Tuning a minibinder against a DUF2000 domain-containing protein

How can a small protein hold on to a surface crowded with positive charge? The site on this target, a DUF2000 domain-containing protein from Mycetocola tolaasinivorans, is mostly helical and rich in arginine, with alanines, prolines and an aspartate among the basic groups. A binder must accommodate both long, water-loving side chains and small nonpolar patches. All structures and outcomes here are computed predictions, not laboratory measurements.

Target sequence: MNELNTTKPGDNRVSGARIGFLPEEIRPGEPTRSARLKWVIVVSADLPAGRIANAVACVAAVAGDDVFGMLGEPAVDASGSPHAGLPWAGCSIVVAPADRLASIRARAAARDDVHVADMPTLAQETRVYAEYLEGLSGLEPPAVTYAAVGLVGERKRIDRLVGGLALLG

Starting binder, 78 residues: MSFEDLLELFKDFNEEELTSLEAIIFVATQAVLEFMEDFSKNTNGDESSAIRQEAISILIKLDELEDAIDEAEEEQKQ

A model of the two together, with the target as the first chain:
């Protein structure tokens, strides 16, 4: 049923829709800033470095699974040993206060042309995934706080959502 | 007012008018973000949450206006 998945890249509200690069857009020999899609992960200014790093890893794994064309070809070193492919278009990590992060998530999730991968802080506060699921199901949207929000979409759209935020430094 | 209604409205605007509207929408967006930041610094608790959600709704509407302007600009290039 490949015909049912002809939805344009950027549509994340329809079952079977995928945000991603078309095969002809994959240009690993060009600068990352020339790629049509931009990948930004917004992290909470309110968390210590270890929780930030954990949240980034979790959100990046979701994007790697969901976003078509994200990973480049595997690399081979001088010994002939393979190295797993990496995101060829790159990723910027920026910092926001918790309330700004929540507003970014809400704005992004309201769109049909941005992939959103978020990690609620609750996921870091529970030791069992089922407890996270149960706890989250009891929260209304304003009560959800985020450790990180990953966004993939066209540069103009992402820049509007995250413009002015500082790189994680 | 639907996205299609906005697009029909903006189709009659020339490039200079659309650019001016984009600048105004940018300023409005920054003002709402500044409002949210100032309000959170001076207010605590559930009242702050409710007003924050209203401000987010305004931001989403501004995003929709920006989208309609962008599409109108793209159609003018056809």
């Amino acid at each position: 049923m490949n015909e049912l998945n002809t939805t344009k890249p950027g549509d994340n509200r329809v079952s079977g829709a995928r945000i991603g690069f078309l095969p002809e857009e994959i240009r690993p020999g060009e600068p990352t800033r020339s790629a049509r899609l931009k990948w930004v992960i917004v992290v909470s200014a309110d968390l210590p470095a270890g929780r930030i790093a954990n949240a980034v890893a979790c959100v990046a794994a979701v994007a790697g699974d969901d976003v078509f064309g994200m990973l480049g070809e595997p690399a081979v070193d001088a010994s002939g040993s393979p190295h797993a492919g990496l995101p060829w278009a790159g990723c910027s990590i920026v910092v926001a206060p918790a309330d700004r992060l929540a507003s970014i998530r809400a704005r992004a999730a309201a769109r049909d042309d941005v992939h959103v991968a978020d990690m609620p802080t609750l996921a870091q506060e529970t030791r069992v995934y089922a407890e996270y699921l149960e706890g989250l199901s009891g929260l209304e949207p304003p009560a959800v706080t985020y450790a990180a929000v990953g966004l993939v979409g066209e540069r103009k759209r992402i820049d509007r959502l995250v413009g002015g935020l500082a790189l994680l430094g | 007012m639907s996205f299609e209604d906005l697009l029909e409205l903006f189709k009659d605007f020339n490039e200079e008018e659309l650019t001016s509207l984009e600048a105004i929408i940018f300023v409005a967006t920054q003002a709402v973000l500044e409002f949210m930041e100032d309000f959170s610094k001076n207010t605590n608790g559930d009242e702050s949450s409710a007003i924050r959600q209203e401000a987010i709704s305004i931001l989403i509407k501004l995003d929709e206006l920006e989208d309609a302007i962008d599409e109108a600009e793209e159609e003018q290039k056809q």

The binder engages through its second and third helices. Each mutant is made from the running best and compared with it, and every replacement is in the binder.

Q: Is the I25L/I60N mutant predicted to bind more tightly than the starting design?

A: No; predicted binding is far weaker. In helix 3, Ile60 rests against target Arg107 and Ala110, which Asn60 only grazes. In helix 2, Leu25 loses the faint contact Ile25 has with target Arg160. New salt bridges to that arginine do not compensate. Lost nonpolar packing at position 60 is a plausible cause, though neither replacement is tested alone.

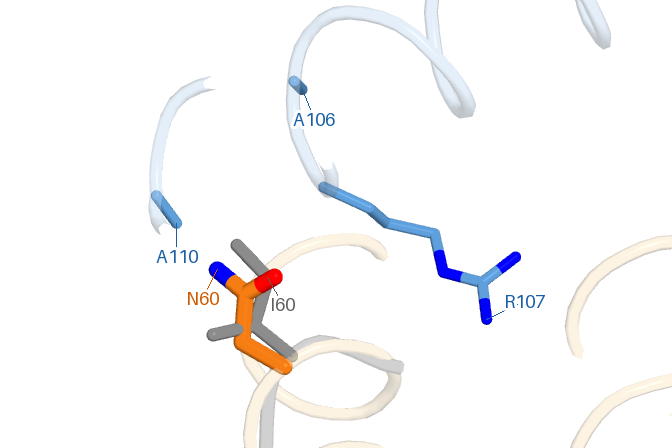
I60N, with the old side chain gray, the new one orange, and target Ala106, Arg107 and Ala110 blue. Throughout, dashed lines are the polar contacts of just the one model drawn; the text goes by what most predictions agree on, which may be fewer bonds.

Q: Is I56H/L59Y expected to keep, gain or lose binding?

A: It is likely to lose a great deal. Binder Ile56 and Leu59, both in helix 3, lie against target Ser103 and Arg107 respectively. The mutant cannot be placed reliably, perhaps because rigid, more polar rings fit poorly between the helices.

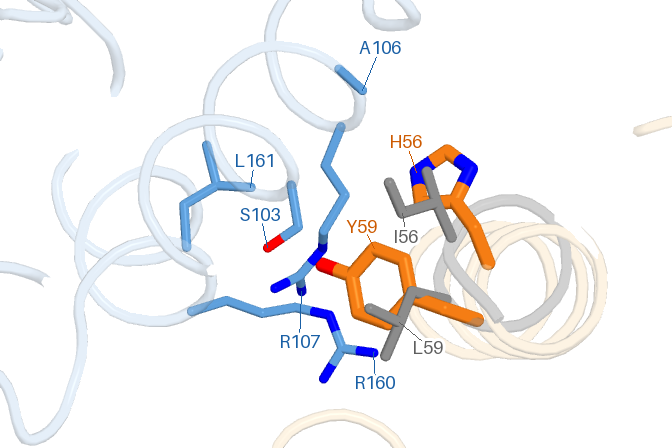
I56H/L59Y laid onto the earlier design's pose, with target Ser103, Ala106, Arg107, Arg160 and Leu161.

Q: Should I expect I56L/E66Q to leave binding intact, or change it?

A: Expect it to stay about intact. Leucine at position 56 trades target Ser103 for Ala106. Farther along helix 3, Gln66 leans on target Arg160 as Glu66 does. Both replacements roughly preserve size, which may explain the tolerance. The starting design remains the running best.

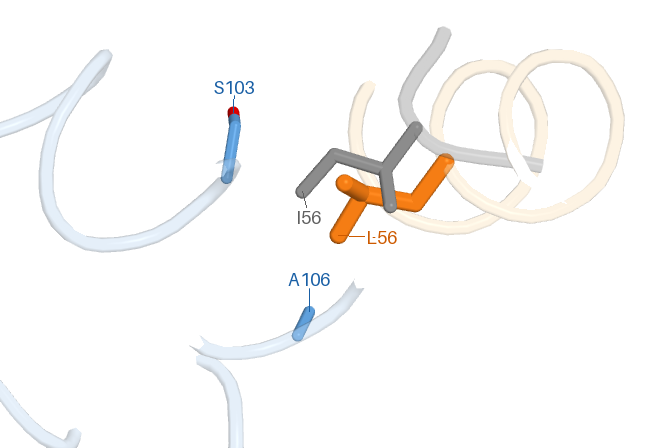
I56L beside target Ser103 and Ala106.

Q: Does R52K/E66Q weaken or strengthen the binder's grip?

A: It strengthens the predicted grip and becomes the running best. Lys52, in helix 3, keeps the arginine's packing and salt bridge with target Asp99, and binder Gln66 stays against target Arg160. That arginine gains a salt bridge to binder Asp70 but loses its bonds to binder Thr29 and Asp63. These contacts do not clearly explain the gain.

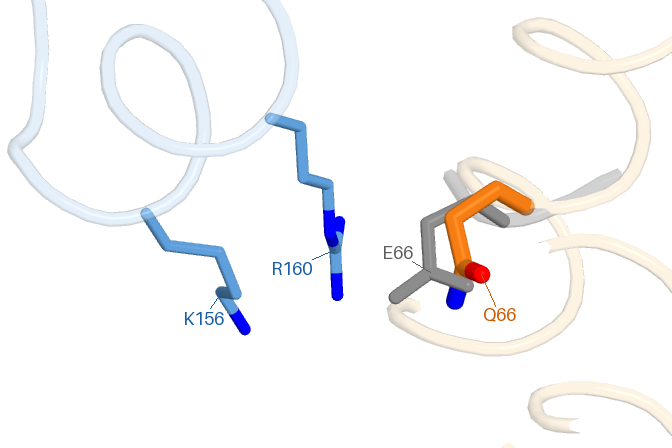
E66Q beside target Lys156 and Arg160.

Q: What is the expected effect of L33M on binding?

A: Essentially none is expected, and it is not kept. Met33, in helix 2, lies against target Arg100 just as Leu33 does, so the two nonpolar chains seem interchangeable here.

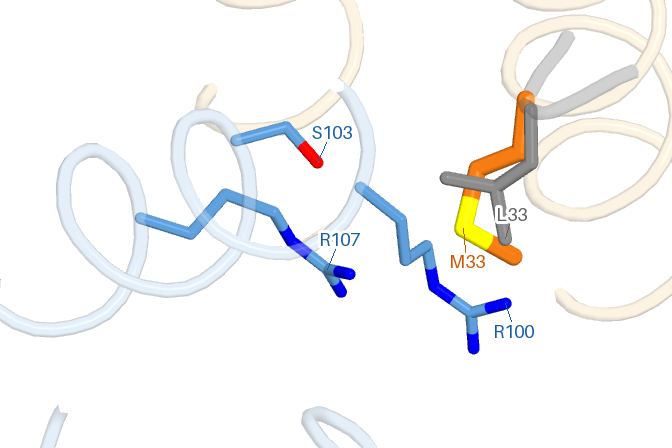
L33M beside target Arg100, Ser103 and Arg107.

Q: Where does E22D/I56L stand relative to the running best?

A: Behind it in predicted binding. In helix 2, Asp22 retains the salt bridge that Glu22 now makes with target Arg160. Binder Ile56 touches both Ser103 and Ala106 of the target, whereas Leu56 reaches only the alanine. The shorter acid or the reduced packing could be responsible.

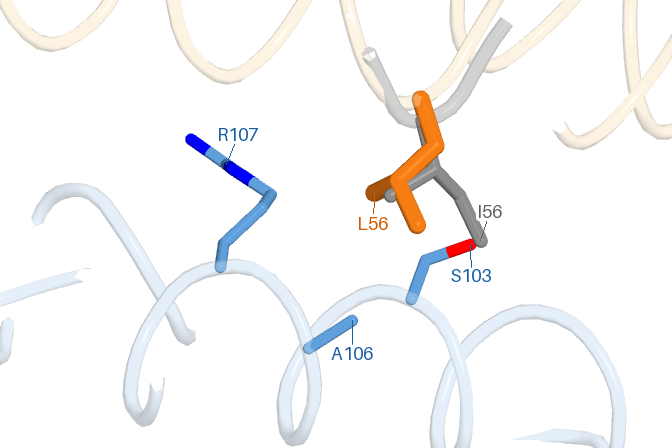
I56L beside target Ser103, Ala106 and Arg107.

Q: Is L33E/K52F predicted to bind more tightly than the running best?

A: Yes, it is modelled to bind more tightly, and both replacements carry forward. Where binder Leu33 simply rests on target Arg100, Glu33 forms salt bridges with target Arg100 and Arg107, a natural pairing of opposite charges. Binder Phe52 gives up the lysine's salt bridge but stays against target Asp99. The pose also shifts, so the credit cannot be divided.

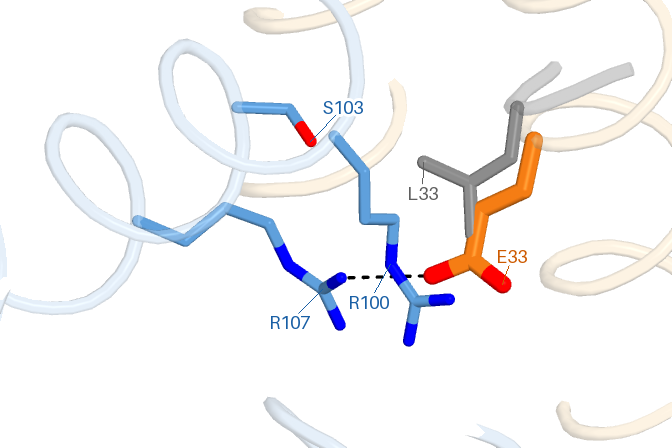
L33E beside target Arg100, Ser103 and Arg107.

Q: Is Q66N expected to keep, gain or lose binding?

A: It is likely to keep it. The shorter amide still meets target Arg160, suggesting that exact reach matters little here. The running best retains Gln66.

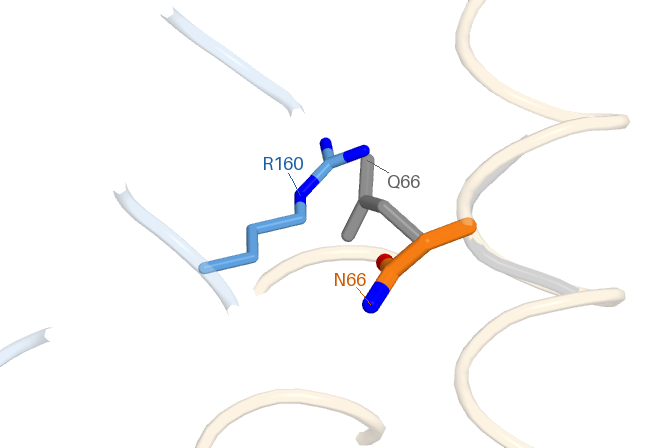
Q66N beside target Arg160, with the old binder laid onto the new pose.

Q: Should I expect I60Y/E73D to leave binding intact, or change it?

A: Expect a large change for the worse. Beforehand, binder Ile60 sits against target Arg107 and Ala110, while Glu73, also in helix 3, only brushes target Lys156. Afterward, no dependable binding arrangement emerges. Tyrosine may be too bulky for the isoleucine's place, although its effect is not isolated.

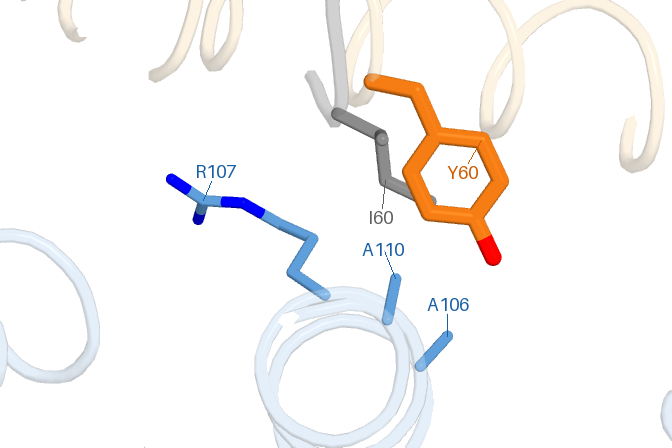
I60Y beside target Ala106, Arg107 and Ala110.

Q: Does S48A weaken or strengthen the grip?

A: It weakens the modelled grip. Ser48, in a binder loop, touches target Pro142, while Ala48 makes no lasting contact. Its neighbour Glu47 also loses contact with target Asp99 and Ala102, so the serine may help position the loop.

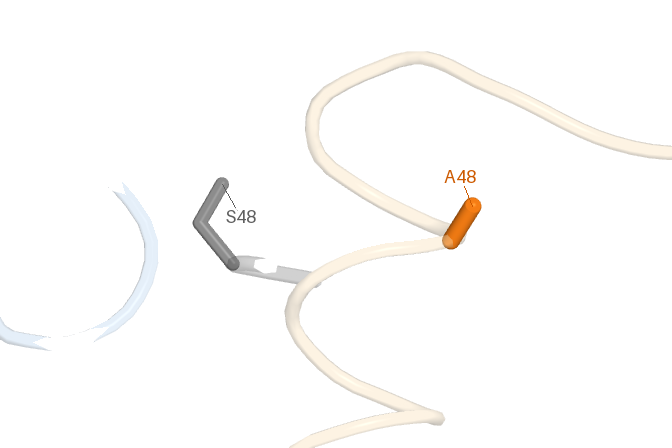
S48A, with the old binder laid onto the new pose.

Q: What effect should S40T/I56L have on binding?

A: It is expected to diminish binding. Thr40, in helix 2, meets target Asp99 as the serine does, and binder Leu56 keeps the isoleucine's contacts with target Ser103 and Ala106. Binder Glu47 slips off target Ala102, but the contacts offer no clear explanation.

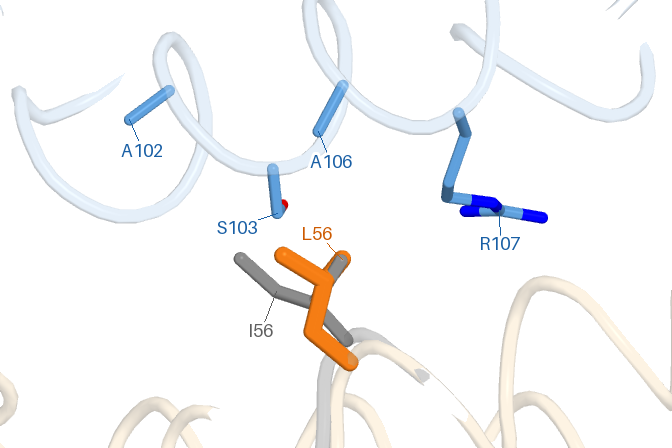
I56L beside target Ala102, Ser103, Ala106 and Arg107.

Q: Where does E47Y/Q53Y stand against the running best?

A: Behind it, by prediction. In the binder loop, Tyr47 removes a negative charge near target Asp99, keeps the glutamate's contacts and adds target Thr145. In helix 3, Tyr53 rests on target Pro142 as Gln53 does. However, the pose shifts and target Arg160 loses its bonds to binder Thr29 and Asp63, which may outweigh any local benefit.

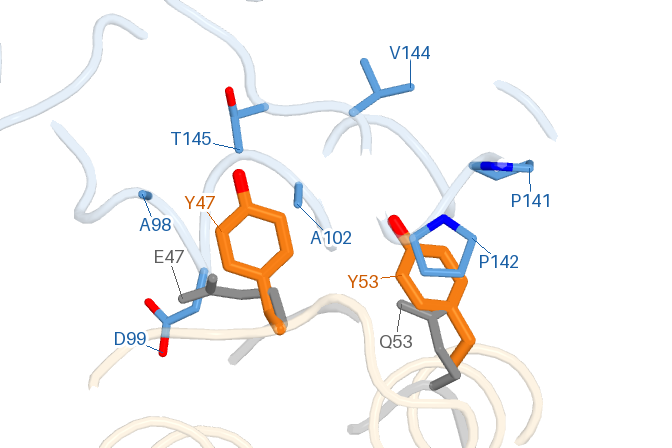
E47Y/Q53Y among target residues including Ala98, Asp99, Ala102, Pro142 and Thr145.

Q: Is E33A predicted to bind more tightly than the running best?

A: No; computed binding is far weaker. Binder Glu33 bridges target Arg100 and Arg107, whereas alanine has neither the charge nor the reach and holds no steady contact. This single replacement is good evidence that the glutamate matters in this design.

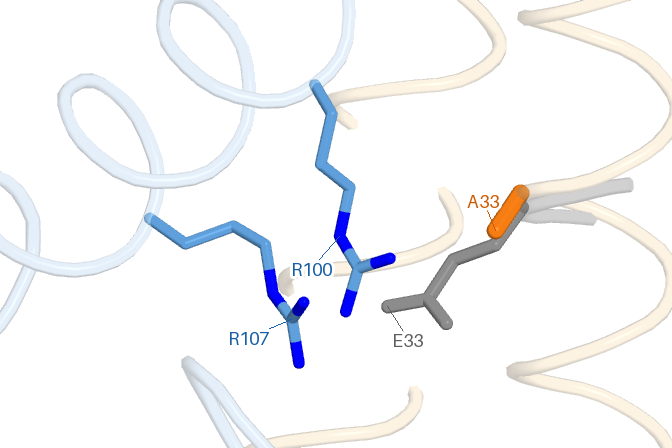
E33A beside target Arg100 and Arg107.

Q: Is S48W expected to keep, gain or lose binding?

A: It is likely to lose binding. Despite its size, binder Trp48 only skims target Pro142, where the serine sits snugly, and binder Ser40 and Glu47 come away from target Asp99. As with alanine, a disturbed loop is a reasonable inference.

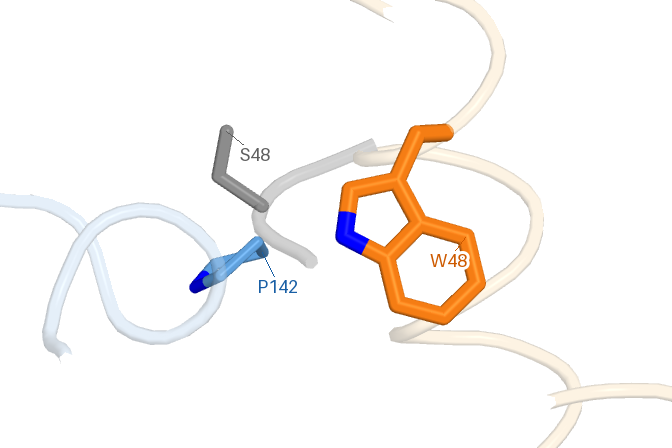
S48W beside target Pro142, with the old binder laid onto the new pose.

Q: Should I expect E37H to leave binding intact, or change it?

A: Expect a change for the better, making this the running best. In helix 2, Glu37 hardly reaches target Asp99. His37 lies against target Pro97 and Asp99 and hydrogen-bonds to the latter. A ring that can donate a hydrogen bond probably suits this acidic spot better than another acid does.

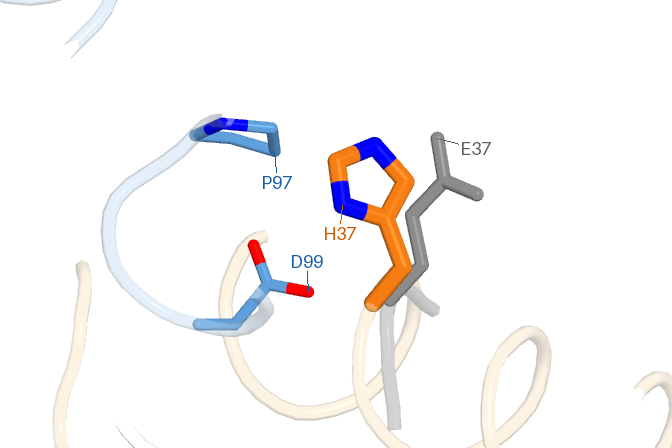
E37H beside target Pro97 and Asp99.

The overall best carries L33E/E37H/R52F/E66Q relative to the start. It is predicted to bind far better, with a confidently modelled interface.

Final sequence: MSFEDLLELFKDFNEEELTSLEAIIFVATQAVEEFMHDFSKNTNGDESSAIFQEAISILIKLDELQDAIDEAEEEQKQ

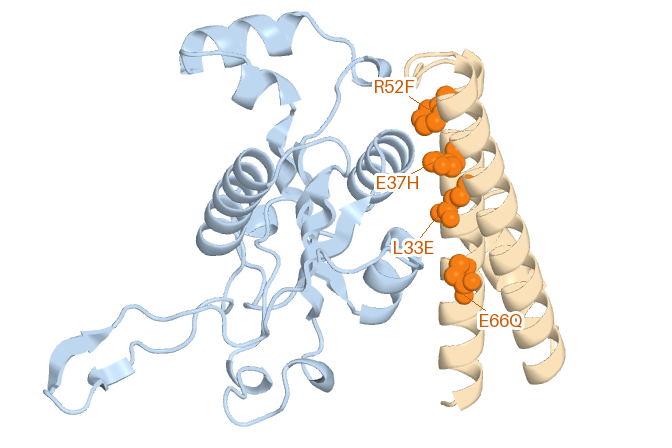
The whole final complex, with the target pale blue, the binder pale orange and side chains that differ from the start as orange spheres.

The predictions favor a binder that faces the target's basic residues with acids. Binder Glu33, paired with target Arg100 and Arg107, has the most direct support. Binder Glu22, Asp63, Asp67 and Asp70 also form salt bridges, though the three aspartates are never varied. Acid is not needed everywhere: binder position 66 accepts either neutral amide beside target Arg160, and near target Asp99 the predictions favor a hydrogen-bonding histidine at binder position 37 and accommodate phenylalanine at 52.

They also favor keeping aliphatic Ile56, Leu59 and Ile60 on the binder, against the target helix from Ser103 to Ala110, and binder Ser48 beside target Pro142. The changes to avoid are alanine at 33, alanine or tryptophan at 48 and, judging from paired replacements, polar or aromatic side chains in the aliphatic strip or tyrosines at both 47 and 53.